# Side-chain swaps in a minibinder against an Actinomycetes cupin

Target, a cupin from Actinomycetes: MGRLCGAGVVAGALVVGPGVASAQATPPDPGVVSTLVWKKKVWGNDLTLRRIRMPAGTSTGWHYHRGPVAAKVVKGTLSHFDSSCKSDGVYAAGGTLLEQWGSNNVHIGRNLGSGELVLEVLYAQPSGSPLAVDAPDPGCAFGNPGAATQPGTARPS

Starting binder: MTKEEEGEFLWQMSKKVFGNSPEFNKVASKYSVPSSKKEFIKKAKEIIEEIKNPKLKEDMKDFLEFIEEFMEDR

Co-folded model of the target and the binder:
């Protein structure tokens, strides 16, 4: 006797705003632009150099990498935070940041200065992998990353 | 990052880039983890000299040259 199966009774239909992001991945803020400088396939991995330009007040969004990442600050100041919501570095022009990788190493880069931040970022990732995997905000309450309205062309670290 | 952490990171980055090569793994296994960027560069040059595969040797030279430039002028 096949009674009405498959339609669980959800009596408490909480009004969840349709089309509003839940606790979703946090993309880079609008205006953050990443440009390929070069890429080389090396023994089944990609070695990629990108330049990232971040307007004042923007962030990379929370993310992690599938391989090691080194970033050099060309202009401005990078403020870097790990998933404990604590700063793990502030890097002025000329400074180099070495980022841990793996899904347990979620982090965010923020431009807390008043001018443009420019980075050169070296990625070593398995070929075909994304350079960064967007992750949800771990609950840090820094204020908002940008809305997810940007075209998908600006994917910094 | 301490000098020791920097050396270890660069070592791990090299292993991530080249670790699909059995020759790289065999040659690199003869060396201890470097304790600084300078020690990393020295060990990398020694490893490169031992590598027989010309493609691997070229790729390692290119990587090392870039790392030297990228990491040098802070």

All structures and effects reported here were computed from a model and remain plausible but untested predictions.

## Around target Trp43 and the neighboring strands

After Phe18Gln, in helix 1, the binder was predicted to hold the target far more loosely than did the template (the best design so far, initially the starting binder). Phe18 had rested against target Val42 and Trp43, whereas glutamine only grazed Val42. Hydrogen bonds from binder Val17 to target Asn45 and binder Asp59 to target Trp43 also disappeared.

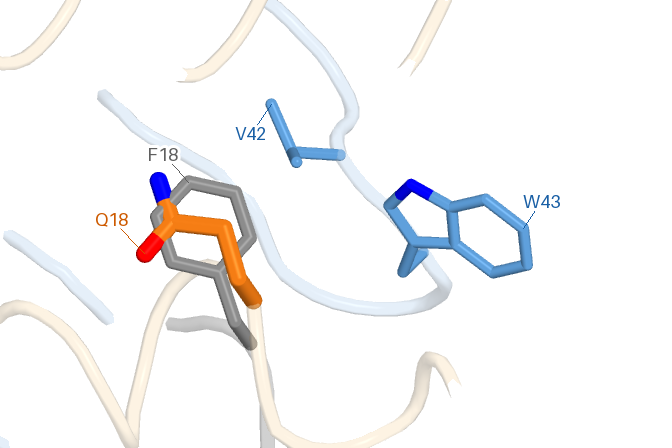
Phe18Gln beside target Val42 and Trp43, with the old side chain gray, the new one orange and target residues blue. Each close-up shows one of several predicted models, with close polar atoms joined by dashes; the text goes by what most predictions agree on, which may be fewer bonds.

The Leu56Lys candidate was expected to grip the target much less tightly than the template. Both side chains reached target Trp43 from helix 4, so the cost may have come from placing a charge in a hydrophobic contact. Binder Met60 gained contact with that tryptophan, while binder Met13 left target Ala124.

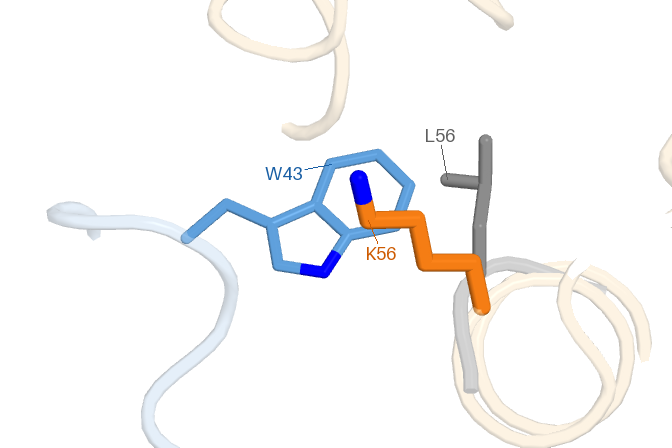
Leu56Lys beside target Trp43.

When Phe66Tyr was modeled in helix 4, the complex was destabilized. Phenylalanine had touched target Trp38, Leu49 and Leu122, but tyrosine kept only Trp38. Its hydroxyl probably suited this nonpolar strand surface poorly.

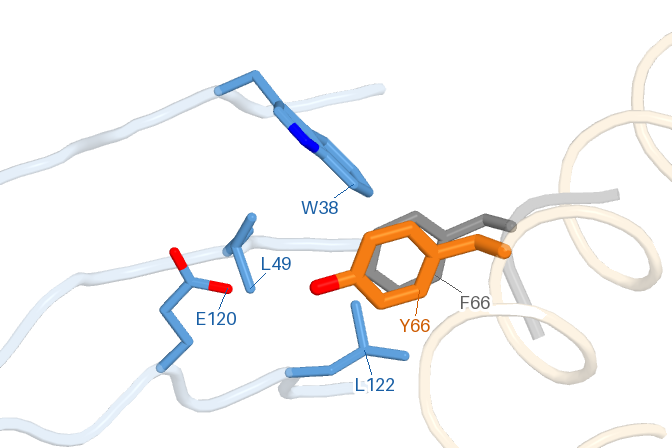
Phe66Tyr with target Trp38, Leu49, Glu120 and Leu122.

The binding prediction for Ser21Phe, in a binder loop, was a large loss. The new ring met target Trp43, as serine had, but that tryptophan lost its packing with binder Phe18 and its hydrogen bond with binder Asp59. The added bulk appeared to crowd out these partners.

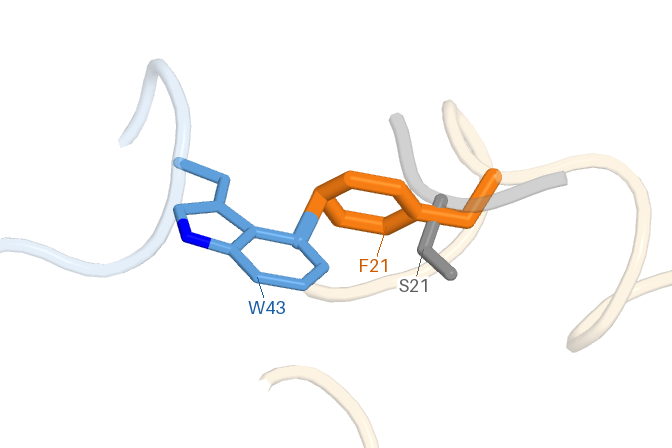
Ser21Phe beside target Trp43.

Modeling Phe63Lys suggested much poorer binding. This helix 4 position stayed against target Leu47, so the contacts alone did not explain the result. A charged amine was presumably a poor substitute for a ring beside leucine.

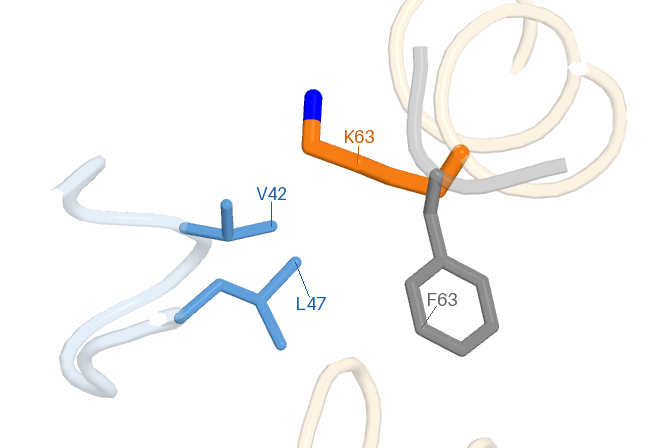
Phe63Lys with target Val42 and Leu47.

For this binder, Phe18Leu was predicted to hinder binding. Leucine merely brushed target Val42 and Trp43, where phenylalanine had packed. The penalty was milder than with glutamine, suggesting that hydrophobicity helped but could not replace the ring's shape.

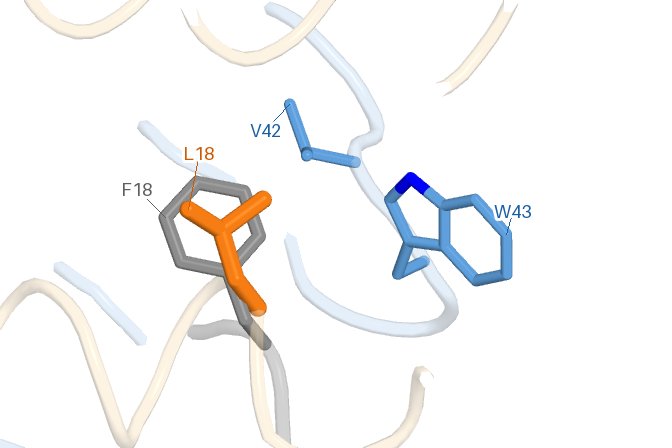
Phe18Leu beside target Val42 and Trp43.

After Phe63Asp, the modeled binder held on more loosely than the template. Aspartate gave up target Leu47 and formed a salt bridge with target Lys40. That pairing may have partly offset the lost packing, which would explain why aspartate cost less than lysine.

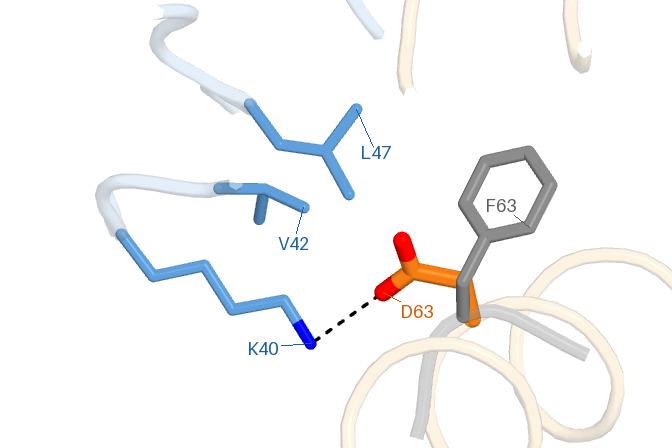
Phe63Asp with target Lys40, Val42 and Leu47.

## Target Asn45 and the stretch from Gly94 to Trp101

The Met71Phe candidate was computed to grip less tightly than the template. Both residues lay against target Thr96 and Leu98 at the end of helix 4. The stiffer ring found no new partner, and the contacts offered no clear cause for the loss.

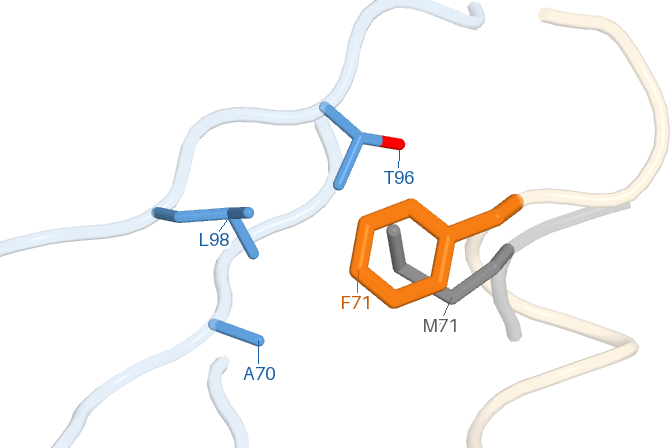
Met71Phe with target Ala70, Thr96 and Leu98.

When Val17His was modeled in helix 1, the complex became less stable. Histidine kept valine's contact with target Val42 and its backbone hydrogen bond to Asn45, and also reached Asp46 and Leu47. However, target Trp43 lost its packing with binder Phe18 and Leu56 and its hydrogen bond with binder Asp59, which probably outweighed the additions.

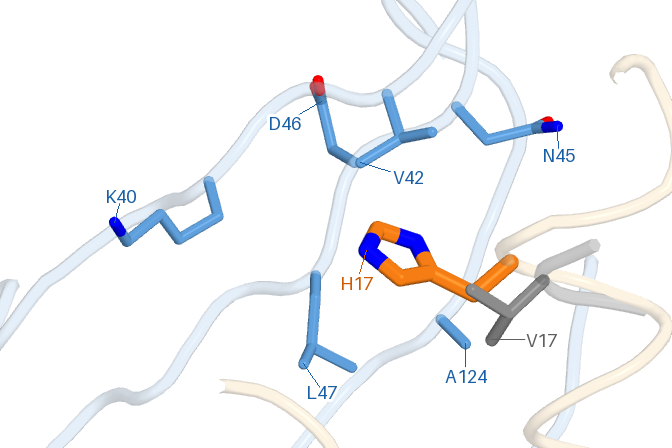
Val17His with target Val42, Asn45, Asp46, Leu47 and nearby residues.

The binding prediction for Arg74Glu was essentially no change, and the starting binder remained the template. The terminal arginine had only skimmed target Gly94, Gly95 and Thr96, and glutamate skimmed Gly94 alone. The position seemed too peripheral for a charge reversal to matter.

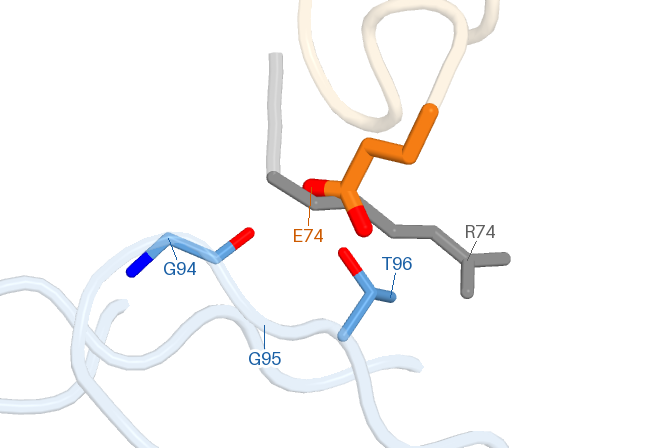
Arg74Glu near target Gly94, Gly95 and Thr96, with the old binder laid onto the new pose.

Modeling Phe9Trp suggested better binding, and this candidate became the template. The larger helix 1 ring still lay against target Pro68, Leu98 and Trp101, and now extended to Val69 and Ala70. Packing against target Glu99 gave way to a hydrogen bond with its backbone, which an indole NH can donate and a phenyl ring cannot. These gains apparently outweighed the contacts lost between binder Met13 and target Ala124 and between binder Met71 and target Thr96.

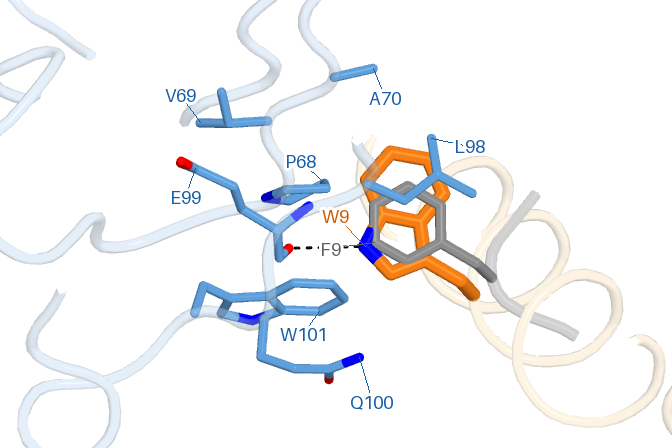
Phe9Trp with target Pro68, Val69, Ala70 and Leu98 through Trp101.

## The target strands facing helix 4

Added to Phe9Trp, Phe66Ile was predicted to help binding, and both swaps were carried forward as the template. Isoleucine retained target Trp38 and Leu122 and exchanged Leu49 for Leu47. Taken with the tyrosine result, this suggested that a compact, fully nonpolar side chain fitted the patch better.

Shifts elsewhere may also have mattered. Binder Glu6 reached target Leu98, binder Asn20 gained a hydrogen bond to target Trp43, and binder Val17 moved its packing from target Val42 to Asn45. Binder Met13 left target Leu122, and the backbone of binder Lys16 lost its hydrogen bond to target Asn45.

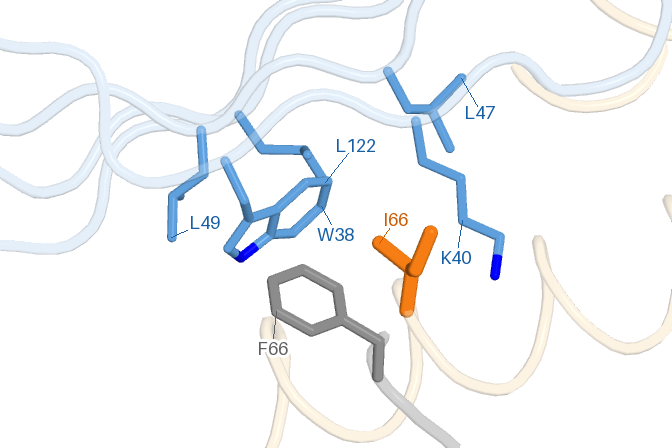
Phe66Ile with target Trp38, Lys40, Leu47, Leu49 and Leu122.

After Glu72Asp, the binder was expected to hold on more loosely than the new template. Either acid, in the loop after helix 4, made only marginal contact with target Lys72. Binder Asp62 lost its packing and salt bridge with target Lys40, a possible cause, although the link to the swap was unclear.

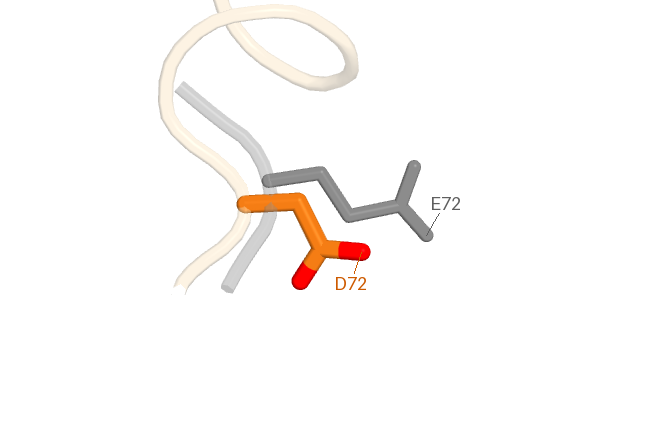
Glu72Asp, with no target residue close enough to be drawn.

The Phe70Leu candidate had a weaker predicted grip than the template. The helix 4 ring had spanned target Leu49, Ala70, Ala71, Lys72, Glu120 and Leu122. Leucine kept only Leu122, and its backbone hydrogen bond went to target Thr96 instead of Lys72. It was probably too small to cover this broad surface, and several contacts gained with Phe66Ile also reverted.

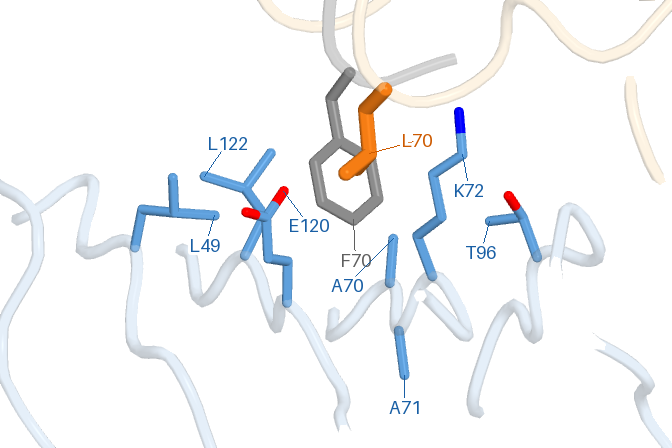
Phe70Leu with target Leu49, Ala70, Ala71, Lys72, Thr96, Glu120 and Leu122.

## In and beside the target's Trp43 and Trp101 loops

When Phe18Tyr was modeled, the complex was strongly destabilized. Tyrosine stayed against target Val42 but lost Trp43, perhaps because accommodating the hydroxyl displaced the ring. Like glutamine and leucine, it failed to reproduce phenylalanine's close fit against both residues.

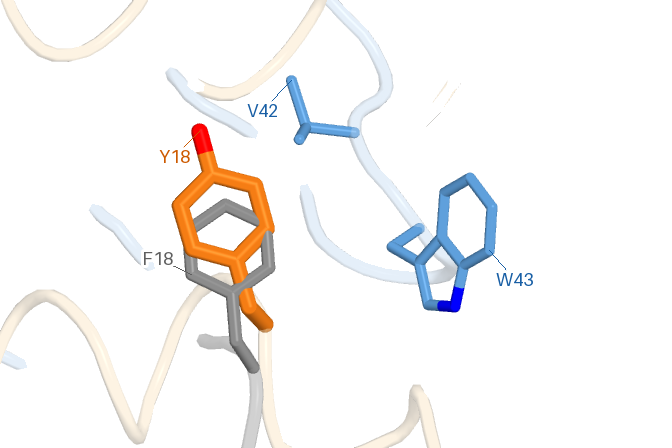
Phe18Tyr beside target Val42 and Trp43.

The binding prediction for Gln12Arg, in helix 1, was no appreciable change, and the swap was not kept. Arginine preserved glutamine's contact with target Trp101 and added a hydrogen bond to Gln100. Competition from water may have left that bond with little net value.

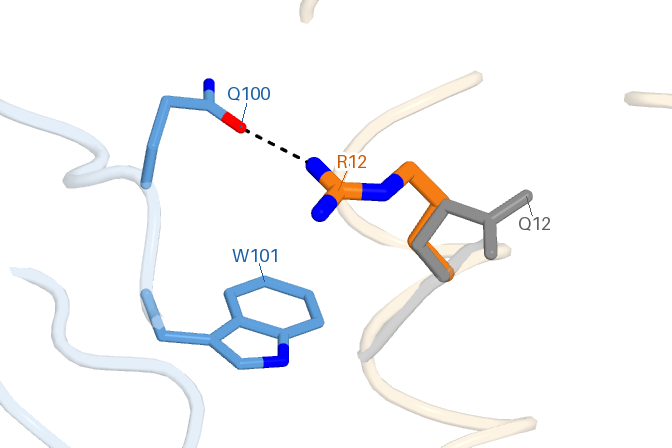
Gln12Arg with target Gln100 and Trp101.

Modeling Met71Phe again, now on the template carrying Trp9 and Ile66, suggested roughly unchanged binding, and methionine was retained. Either residue touched target Leu98, while binder Phe70 lost target Glu120 after the swap. The earlier penalty thus seemed to depend on the surrounding design, although neither template benefited from the ring.

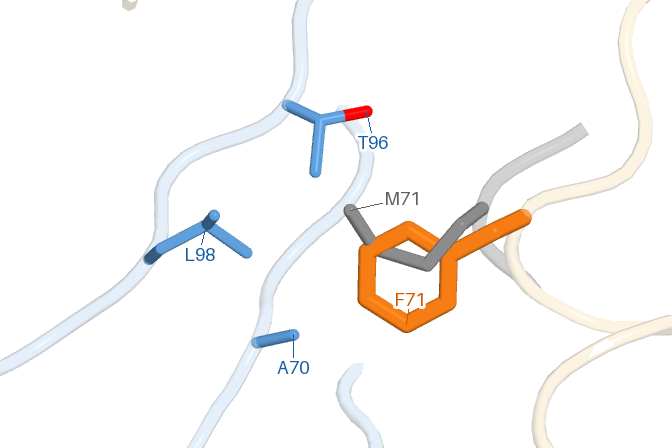
Met71Phe beside target Ala70, Thr96 and Leu98.

## The whole interface

The best design carried Phe9Trp/Phe66Ile and was predicted to bind far better than the starting binder, with a confidently modeled interface.

Final binder: MTKEEEGEWLWQMSKKVFGNSPEFNKVASKYSVPSSKKEFIKKAKEIIEEIKNPKLKEDMKDFLEIIEEFMEDR

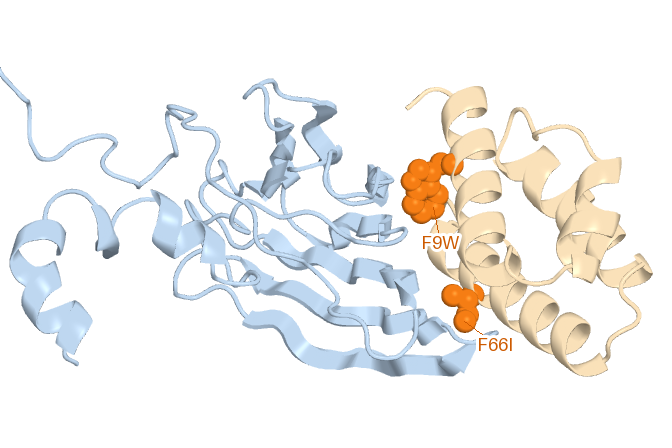
The final complex, with the target pale blue, the binder pale orange and the Phe9Trp/Phe66Ile side chains as orange spheres.

The predictions favored a binder that covered the target's nonpolar strands and adjoining loops with closely fitted hydrophobic side chains. On helix 1, this meant tryptophan at position 9, lying against target Pro68, Leu98 and Trp101 and bonding to the Glu99 backbone, and phenylalanine at 18 against target Val42 and Trp43. On helix 4, it meant leucine at 56 beside target Trp43, phenylalanine at 63 on target Leu47, isoleucine at 66 among target Trp38, Leu47 and Leu122, and a broad phenylalanine at 70. Hydrogen bonds from binder Asn20 and Asp59 to target Trp43, and a salt bridge from binder Asp62 to target Lys40, accompanied this packing.

The predictions disfavored charge at binder positions 56 and 63, tyrosine at 18 and 66, smaller side chains at 18 and 70, and shortening of Glu72. They also disfavored added bulk at 17 and 21, where valine and serine left the contacts around target Trp43 intact. The swaps tried at binder positions 12, 71 and 74 offered no predicted gain.